# Fitting a minibinder to an archaeal SCP2 domain

One isoleucine, near the start of a helix and flanked by basic side chains, is the landmark of this site on an SCP2 domain-containing protein from a Lokiarchaeota archaeon. The binder is a helical miniprotein of 83 residues. Every structure and binding outcome here comes from computation rather than experiment.

Target sequence: MPNSNEVNKVVTAQEVFDLMATAFNKDEALKLNKKVVVQYNVLGDGGGKWQMVLENGAYKINPGDSIPDATCTLTYDSLESFMGLRTGELGAIKAFTSGKVKFAGDRKIIQDVGKIFPAGKKK

Starting binder: MSKEESEKLIDDIYDVLDDEYDEFVEEHPDNITPEQVEKFFKKVYEKLRELEKKYGVEFSKEILKAIFKILIRQLREYYFPNN

A model of the two together, with the target as the first chain:
Amino acid sequence: MPNSNEVNKVVTAQEVFDLMATAFNKDEALKLNKKVVVQYNVLGDGGGKWQMVLENGAYKINPGDSIPDATCTLTYDSLESFMGLRTGELGAIKAFTSGKVKFAGDRKIIQDVGKIFPAGKKK
Amino acid sequence: MSKEESEKLIDDIYDVLDDEYDEFVEEHPDNITPEQVEKFFKKVYEKLRELEKKYGVEFSKEILKAIFKILIRQLREYYFPNN
Repeated sequence: MPNSNEVNKVVTAQEVFDLMATAFNKDEALKLNKKVVVQYNVLGDGGGKWQMVLENGAYKINPGDSIPDATCTLTYDSLESFMGLRTGELGAIKAFTSGKVKFAGDRKIIQDVGKIFPAGKKK
Repeated sequence: MSKEESEKLIDDIYDVLDDEYDEFVEEHPDNITPEQVEKFFKKVYEKLRELEKKYGVEFSKEILKAIFKILIRQLREYYFPNN
């Protein structure tokens, strides 16, 4: 990960998605027996909306919210929280209880996505 | 205890929960036994006792119960998602 002292380094949502790609667990993804659409909403600077479609042991991520009725929605209060959860610098229990991330939809699907894209470990 | 110190204690509590929970699920990716869960809870309890000493506090039974309810919910959701 970039050094926190790098003054000009800007965290982007694409960096988070790149880390998710390195963590992708196809064996867990193949356990899904249906199409899953995860809506990612990232508030604040550098934020935006993206949809991840999980189907047939594969996934893709597209900007926006054009697919209606996402299976679940994850809303992050900032890009920093989004990255911190991905790297493991922000723990999931802390993030949800402090309101840095909120979810809507099926809790089982959120757990399945977590197994498909396991977070990094804090040192 | 100051407001800043209380906020840091709360952060430290959640850090203990996250660190120990993540380690536990990594060590036991599929199945768990009552013995494994008991050992996990004991390790978490020991870490919470260290926080008590660090901050000069004593957690009430009500606070400890609330903390372990968080862990019980997390274990249930991870290992038994259809319940």

The landmark is target Ile93, and binder Tyr14, Leu17, Asp18 and Tyr21 on helix 1 gather around it, together with Gln74 on helix 3. Acidic residues along helix 1 pair with target Lys94, Lys121 and Lys122. Each round makes changes to the best binder so far, the working design, and is judged against it.

## Round 1: p.Tyr14His and p.Glu77Thr

With p.Tyr14His and p.Glu77Thr, binding is expected to decrease. Binder Tyr14 lies against target Ile93, Lys94 and Thr97, while Glu77 on helix 3 forms a salt bridge with target Arg107. Histidine is smaller and threonine uncharged, so both contacts may suffer, but the variant cannot be placed reliably.

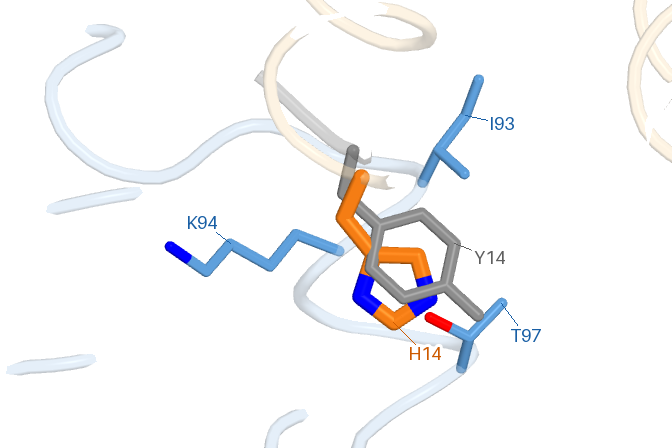
The p.Tyr14His change beside target Ile93, Lys94 and Thr97, with the old side chain gray, the new one orange and target residues blue. Here and below, any dashes link polar atoms that lie close in one sampled model; a bond that most other predictions lack is treated as absent in the text.

## Round 2: p.Tyr14Asn and p.Asp18Tyr

Combining p.Tyr14Asn and p.Asp18Tyr gives a much poorer predicted binder. Binder Asp18 hydrogen-bonds to the backbone of target Ala92, Ile93 and Lys94, as carboxylates often do at the start of a helix. No trustworthy pose emerges, but losing that cap along with the ring at binder position 14 is a plausible cause.

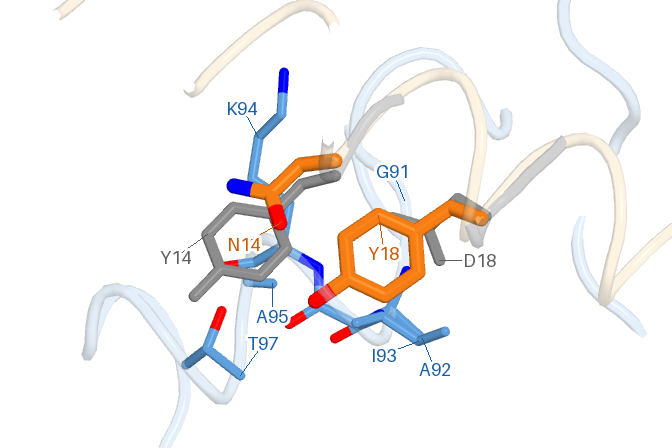
The p.Asp18Tyr and p.Tyr14Asn changes, laid onto the earlier pose near target Gly91 through Ala95 and Thr97.

## Round 3: p.Tyr14Phe and p.Tyr21Glu

If p.Tyr14Phe and p.Tyr21Glu are introduced, the computed verdict is severe impairment. Both binder tyrosines touch target Ile93. One loses only a hydroxyl, whereas the other becomes a charge beside a hydrophobic side chain. The latter looks more costly, though the pose is uncertain and the effects cannot be separated.

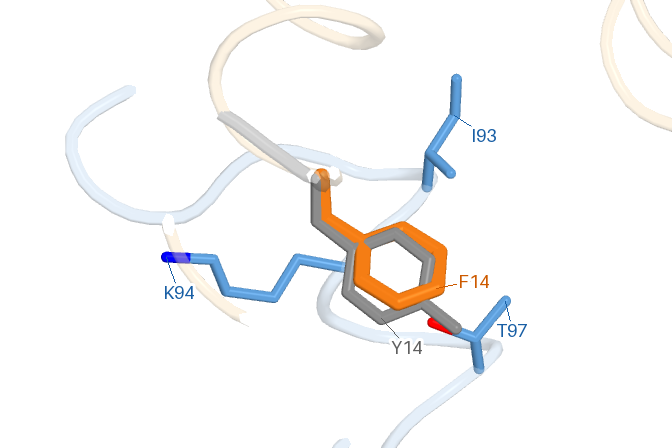
The p.Tyr14Phe change, laid onto the earlier pose beside target Ile93, Lys94 and Thr97.

## Round 4: p.Leu17Met, p.His28Asn and p.Glu77Phe

The variant with p.Leu17Met, p.His28Asn and p.Glu77Phe wins by a wide margin on predicted affinity. Binder Phe77 gives up the salt bridge to target Arg107 but settles against Phe103, Arg107, Ile110 and Gln111. Binder Met17 keeps leucine's contact with target Ile93, and loop position 28 makes no lasting contact either way.

The broader nonpolar contact probably outweighs the lost charge pairs, which include binder Asp15 with target Lys94. All three changes enter the working design.

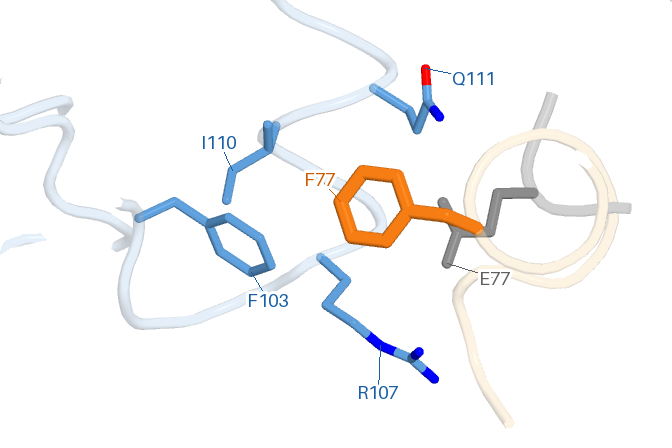
The p.Glu77Phe change among target Phe103, Arg107, Ile110 and Gln111.

## Round 5: p.Tyr14Phe and p.Glu26Asp

In the model, p.Tyr14Phe with p.Glu26Asp appears to boost binding. Binder Phe14 still meets target Ile93, Lys94 and Thr97, and Asp26 on helix 1 keeps the salt bridge to target Lys121, so the contacts do not explain the gain. The result does cast suspicion on p.Tyr21Glu in round 3. Both Phe14 and Asp26 are carried forward.

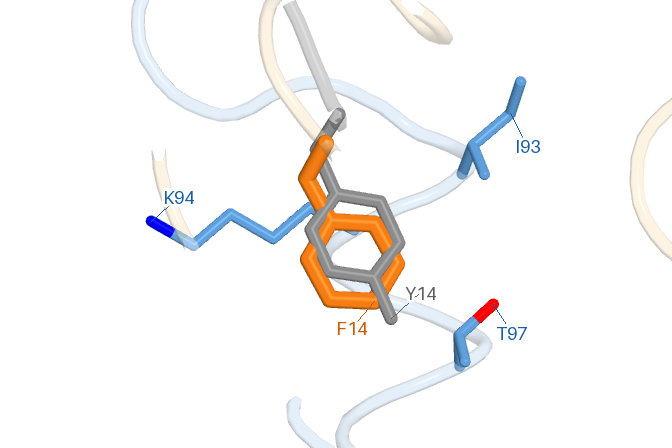
The p.Tyr14Phe change against target Ile93, Lys94 and Thr97.

## Round 6: p.Glu38Lys and p.Phe77Glu

With p.Glu38Lys and p.Phe77Glu, binding is expected to fall sharply. Binder Glu77 recovers its salt bridge to target Arg107 but lets go of Phe103 and Ile110, and binder Phe14 and Tyr21 slip off target Ile93. Position 38 on helix 2 has no regular partner, so the missing ring is the likelier cause.

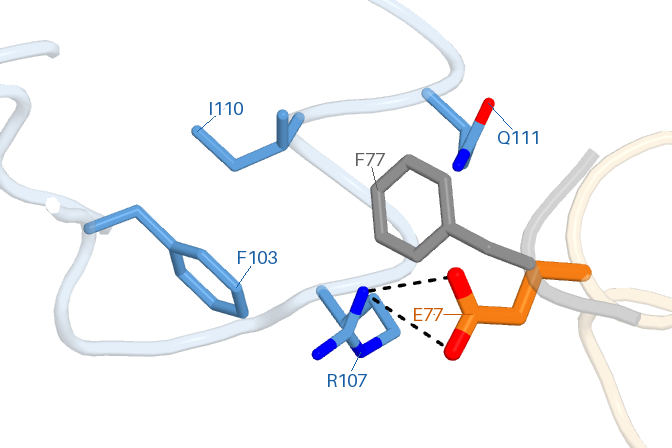
The p.Phe77Glu change near target Phe103, Arg107, Ile110 and Gln111.

## Round 7: p.Tyr21Leu and p.Phe77Pro

Together, p.Tyr21Leu and p.Phe77Pro make a far poorer predicted binder. Without a dependable pose, the explanation rests on chemistry: proline removes the ring facing target Phe103 and may distort helix 3, while leucine offers target Ile93 a smaller surface than tyrosine does.

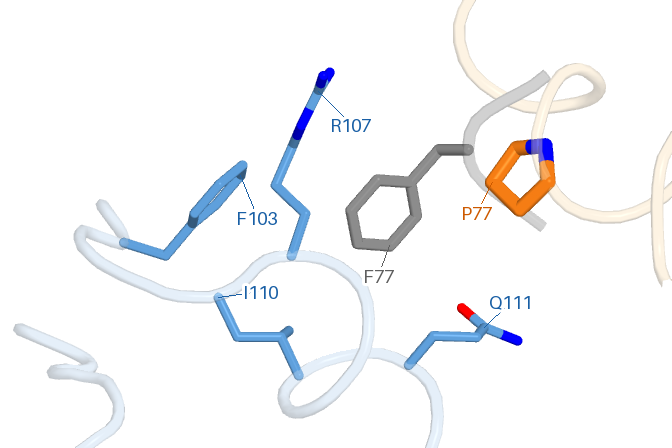
The p.Phe77Pro change, laid onto the earlier pose near target Phe103, Arg107, Ile110 and Gln111.

## Round 8: p.Asp11Gly, p.Phe77Trp and p.Pro81Lys

For p.Asp11Gly, p.Phe77Trp and p.Pro81Lys, the modelled verdict is heavy impairment. Glycine removes a salt bridge that Asp11 on helix 1 now makes with target Lys94. Binder Trp77 touches target Arg107 and Gln111 but misses Phe103 and Ile110, perhaps because it is too bulky. In the binder's tail, Pro81 rests against target Lys108 and Gln111, whereas lysine keeps only Gln111 and brings positive charge near target Lys115. Any of these could contribute.

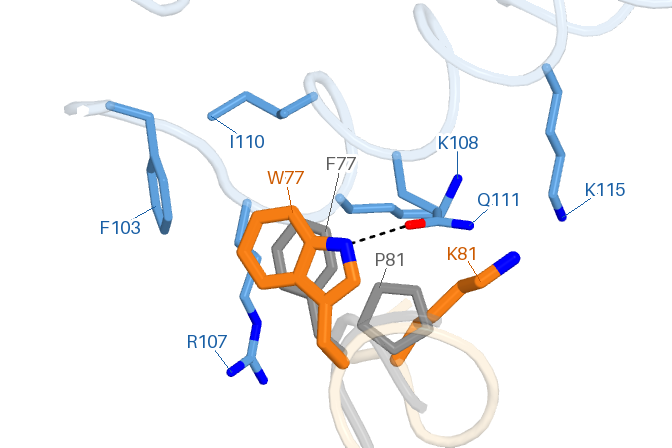
The p.Phe77Trp and p.Pro81Lys changes with target Phe103, Arg107, Lys108, Ile110, Gln111 and Lys115.

## Round 9: p.Leu71Glu and p.Gln74Glu

The variant with p.Leu71Glu and p.Gln74Glu loses on predicted affinity. On helix 3, position 71 only grazes target Ile93 before and after, while Glu74 stays against Ile93 and adds a salt bridge to target Arg107. Binder Phe77, however, loses target Phe103 and Ile110, and the new charge pair seems not to compensate.

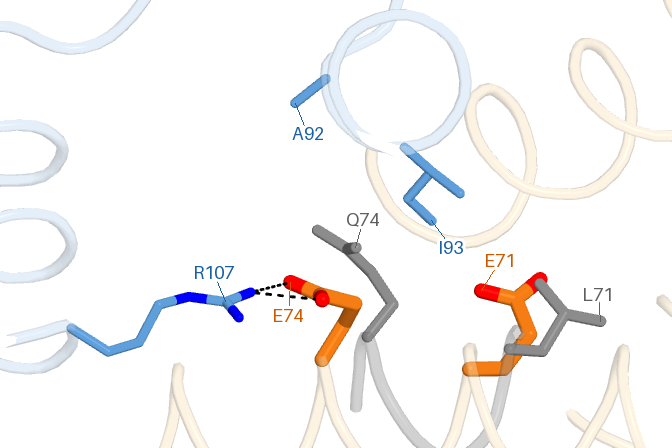
The p.Gln74Glu and p.Leu71Glu changes near target Ala92, Ile93 and Arg107.

## Round 10: p.Gln74Ala and p.Pro81Leu

As computed, p.Gln74Ala with p.Pro81Leu appears to compromise binding. Binder Ala74 still reaches target Ile93, and Leu81 keeps target Lys108 while trading Gln111 for Arg107. The contacts offer no clear cause, although alanine buries less surface and leucine may loosen the tail.

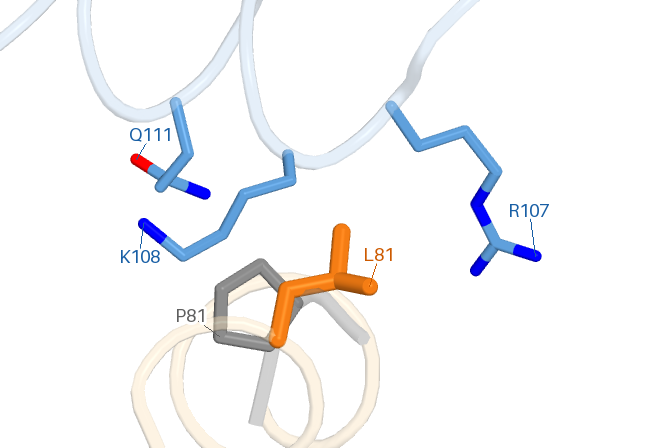
The p.Pro81Leu change beside target Arg107, Lys108 and Gln111.

## Round 11: p.Asp18Glu and p.Asn83Phe

Once p.Asp18Glu and p.Asn83Phe are made, binding is expected to drop steeply. Binder Glu18 retains aspartate's hydrogen bonds to the target backbone. At the binder's end, Phe83 merely brushes target Arg107, where Asn83 makes a backbone hydrogen bond, and binder Phe77 loses target Ile110. The longer acid may shift the binder, or the tail may lose its anchor.

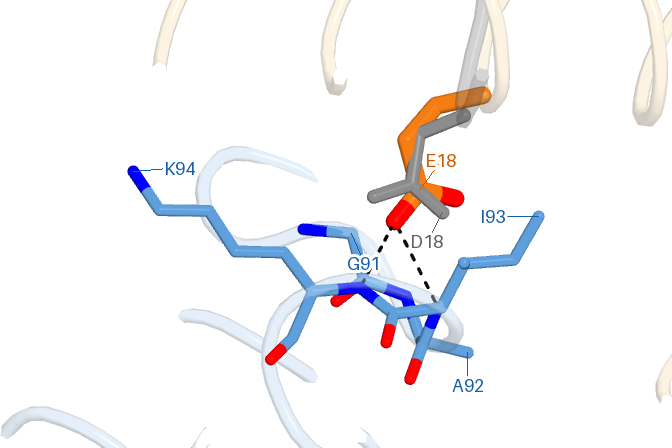
The p.Asp18Glu change at target Gly91, Ala92, Ile93 and Lys94.

## Round 12: p.Asp18Pro, p.Phe77Glu and p.Pro81Tyr

A binder carrying p.Asp18Pro, p.Phe77Glu and p.Pro81Tyr is predicted to be much poorer. Its placement is unresolved. Proline cannot cap the target helix and may bend the binder's helix 1, and Glu77 repeats a change from round 6. The part played by Tyr81 is unknown.

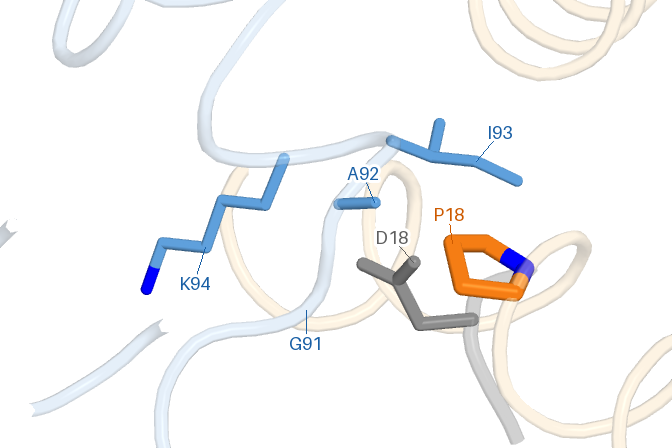
The p.Asp18Pro change, laid onto the earlier pose at target Gly91 through Lys94.

## Round 13: p.Asp19Lys and p.Tyr21Glu

Introducing p.Asp19Lys and p.Tyr21Glu brings a large computed impairment. Reversing the charge at binder position 19 on helix 1 removes the salt bridge to target Lys122. Binder Glu21 still touches target Ile93, but a carboxylate is presumably a worse neighbour for it than an aromatic ring.

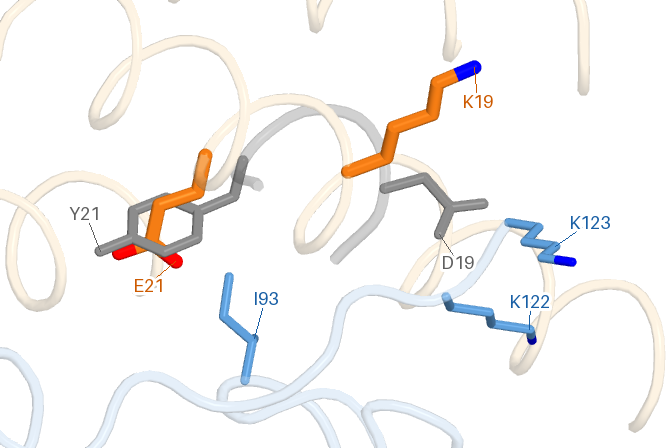
The p.Tyr21Glu and p.Asp19Lys changes with target Ile93, Lys122 and Lys123.

## Round 14: p.Phe14Lys, p.Asp15Glu and p.Asp26Tyr

The variant with p.Phe14Lys, p.Asp15Glu and p.Asp26Tyr loses badly on modelled affinity. No reliable complex is obtained. Lysine would put positive charge beside target Ile93 and Lys94, and tyrosine cannot keep the salt bridge to target Lys121. Binder Glu15 could still pair with target Lys122, so it seems the mildest change.

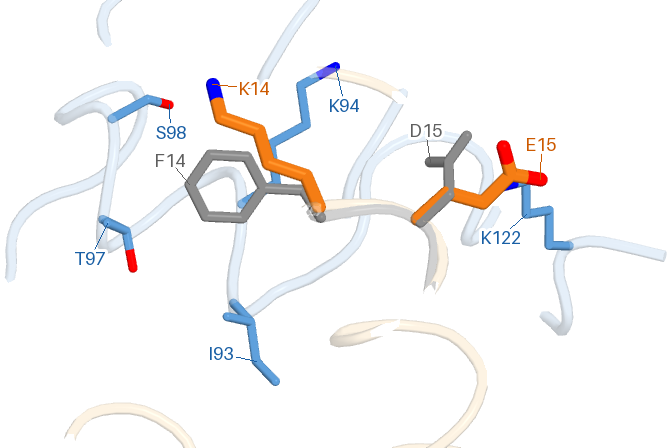
The p.Phe14Lys and p.Asp15Glu changes, laid onto the earlier pose near target Ile93, Lys94, Thr97 and Lys122.

## Round 15: p.Glu23Asp and p.Gln74Phe

In the prediction, p.Glu23Asp with p.Gln74Phe appears to strengthen binding. Where binder Gln74 meets only target Ile93, phenylalanine also reaches Ala92 and Phe96, a nonpolar patch suited to a ring. Position 23 on helix 1 has no persistent target contact, so Phe74 probably matters more. Both changes join the working design.

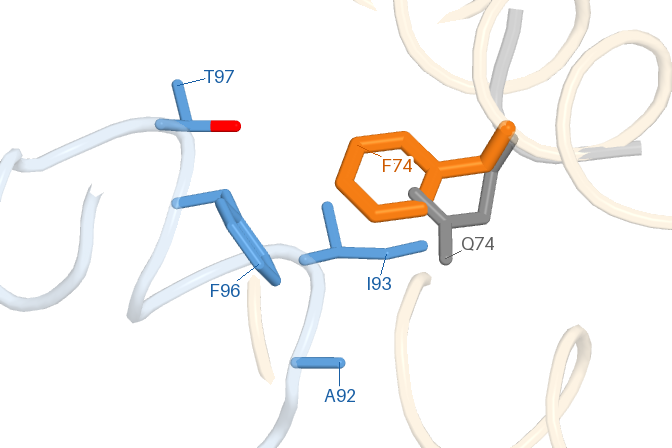
The p.Gln74Phe change beside target Ala92, Ile93, Phe96 and Thr97.

## Round 16: p.Phe74Ile, p.Phe77Gln and p.Tyr78Gln

With p.Phe74Ile, p.Phe77Gln and p.Tyr78Gln, binding is expected to decrease greatly. Binder Ile74 reaches only target Ile93. Binder Gln77 keeps target Arg107 and gains a backbone hydrogen bond with Gln111, but loses Phe103 and Ile110. Binder Tyr78 leans on Gln111 and shares a backbone hydrogen bond with it, whereas Gln78 hardly reaches it. The bond between binder Asn83 and target Arg107 also goes. Stripped of these rings, helix 3 seems to cover too little of the target.

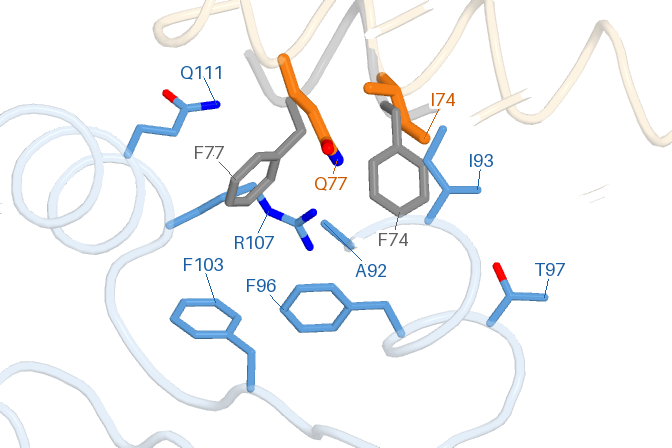
The p.Phe77Gln and p.Phe74Ile changes near target Ile93, Phe96, Phe103, Arg107 and Gln111.

## Round 17: p.Phe14Tyr and p.Phe74Gln

The reversions p.Phe14Tyr and p.Phe74Gln give a far poorer predicted binder. Binder Tyr14 has the same partners as phenylalanine, while Gln74 loses target Ala92 and Phe96. That points to position 74, though a cost from the restored hydroxyl remains possible.

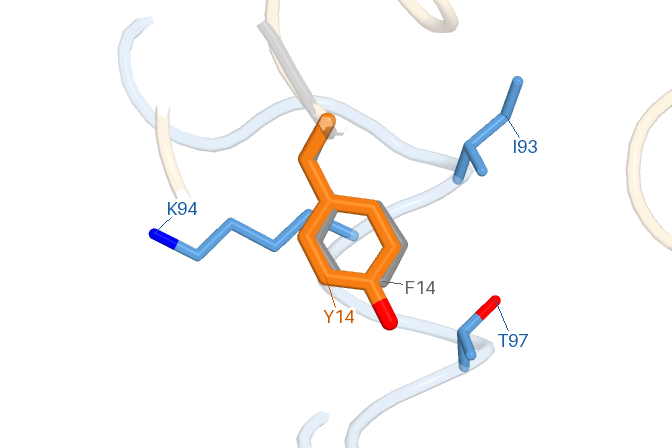
The p.Phe14Tyr change against target Ile93, Lys94 and Thr97.

## The resulting design

The best design is the one from round 15, predicted to bind far better than the start and modelled with a confident interface. It carries p.Tyr14Phe, p.Leu17Met, p.Glu23Asp, p.Glu26Asp, p.His28Asn, p.Gln74Phe and p.Glu77Phe.

Final binder: MSKEESEKLIDDIFDVMDDEYDDFVDENPDNITPEQVEKFFKKVYEKLRELEKKYGVEFSKEILKAIFKILIRFLRFYYFPNN

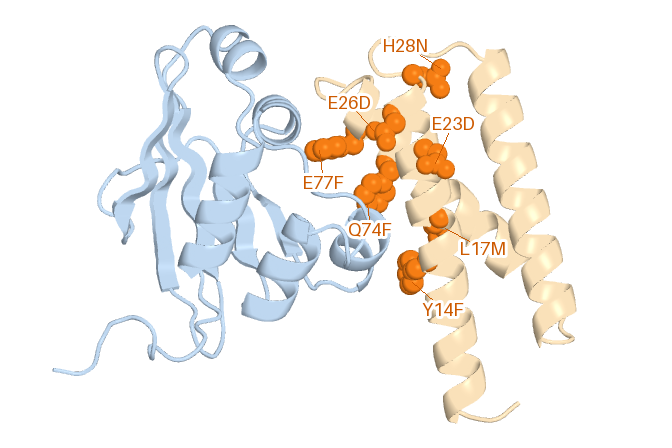
The whole final complex, with the target pale blue, the binder pale orange and side chains that differ from the start as orange spheres.

## What this target wants

The predictions favor a hydrophobic collar around target Ile93, built from binder Phe14, Met17, Tyr21 and Phe74, with the last extending to target Ala92 and Phe96. They also favor phenylalanine at binder position 77, where reaching target Phe103 and Ile110 seems worth more than a salt bridge to Arg107.

Around that core, the favored binder keeps Asp18 against the target backbone and acids at positions 11, 15, 19 and 26 facing target Lys94, Lys122 and Lys121. Binder Tyr78, Pro81 and Asn83 hold the edge at target Gln111, Lys108 and Arg107.

Because the changes always come in groups, preferences at single positions remain inferences. With that caution, the predictions argue against charges in the collar, lysines facing this basic surface, prolines within the contact helices, and either a polar side chain or a bulkier ring at position 77.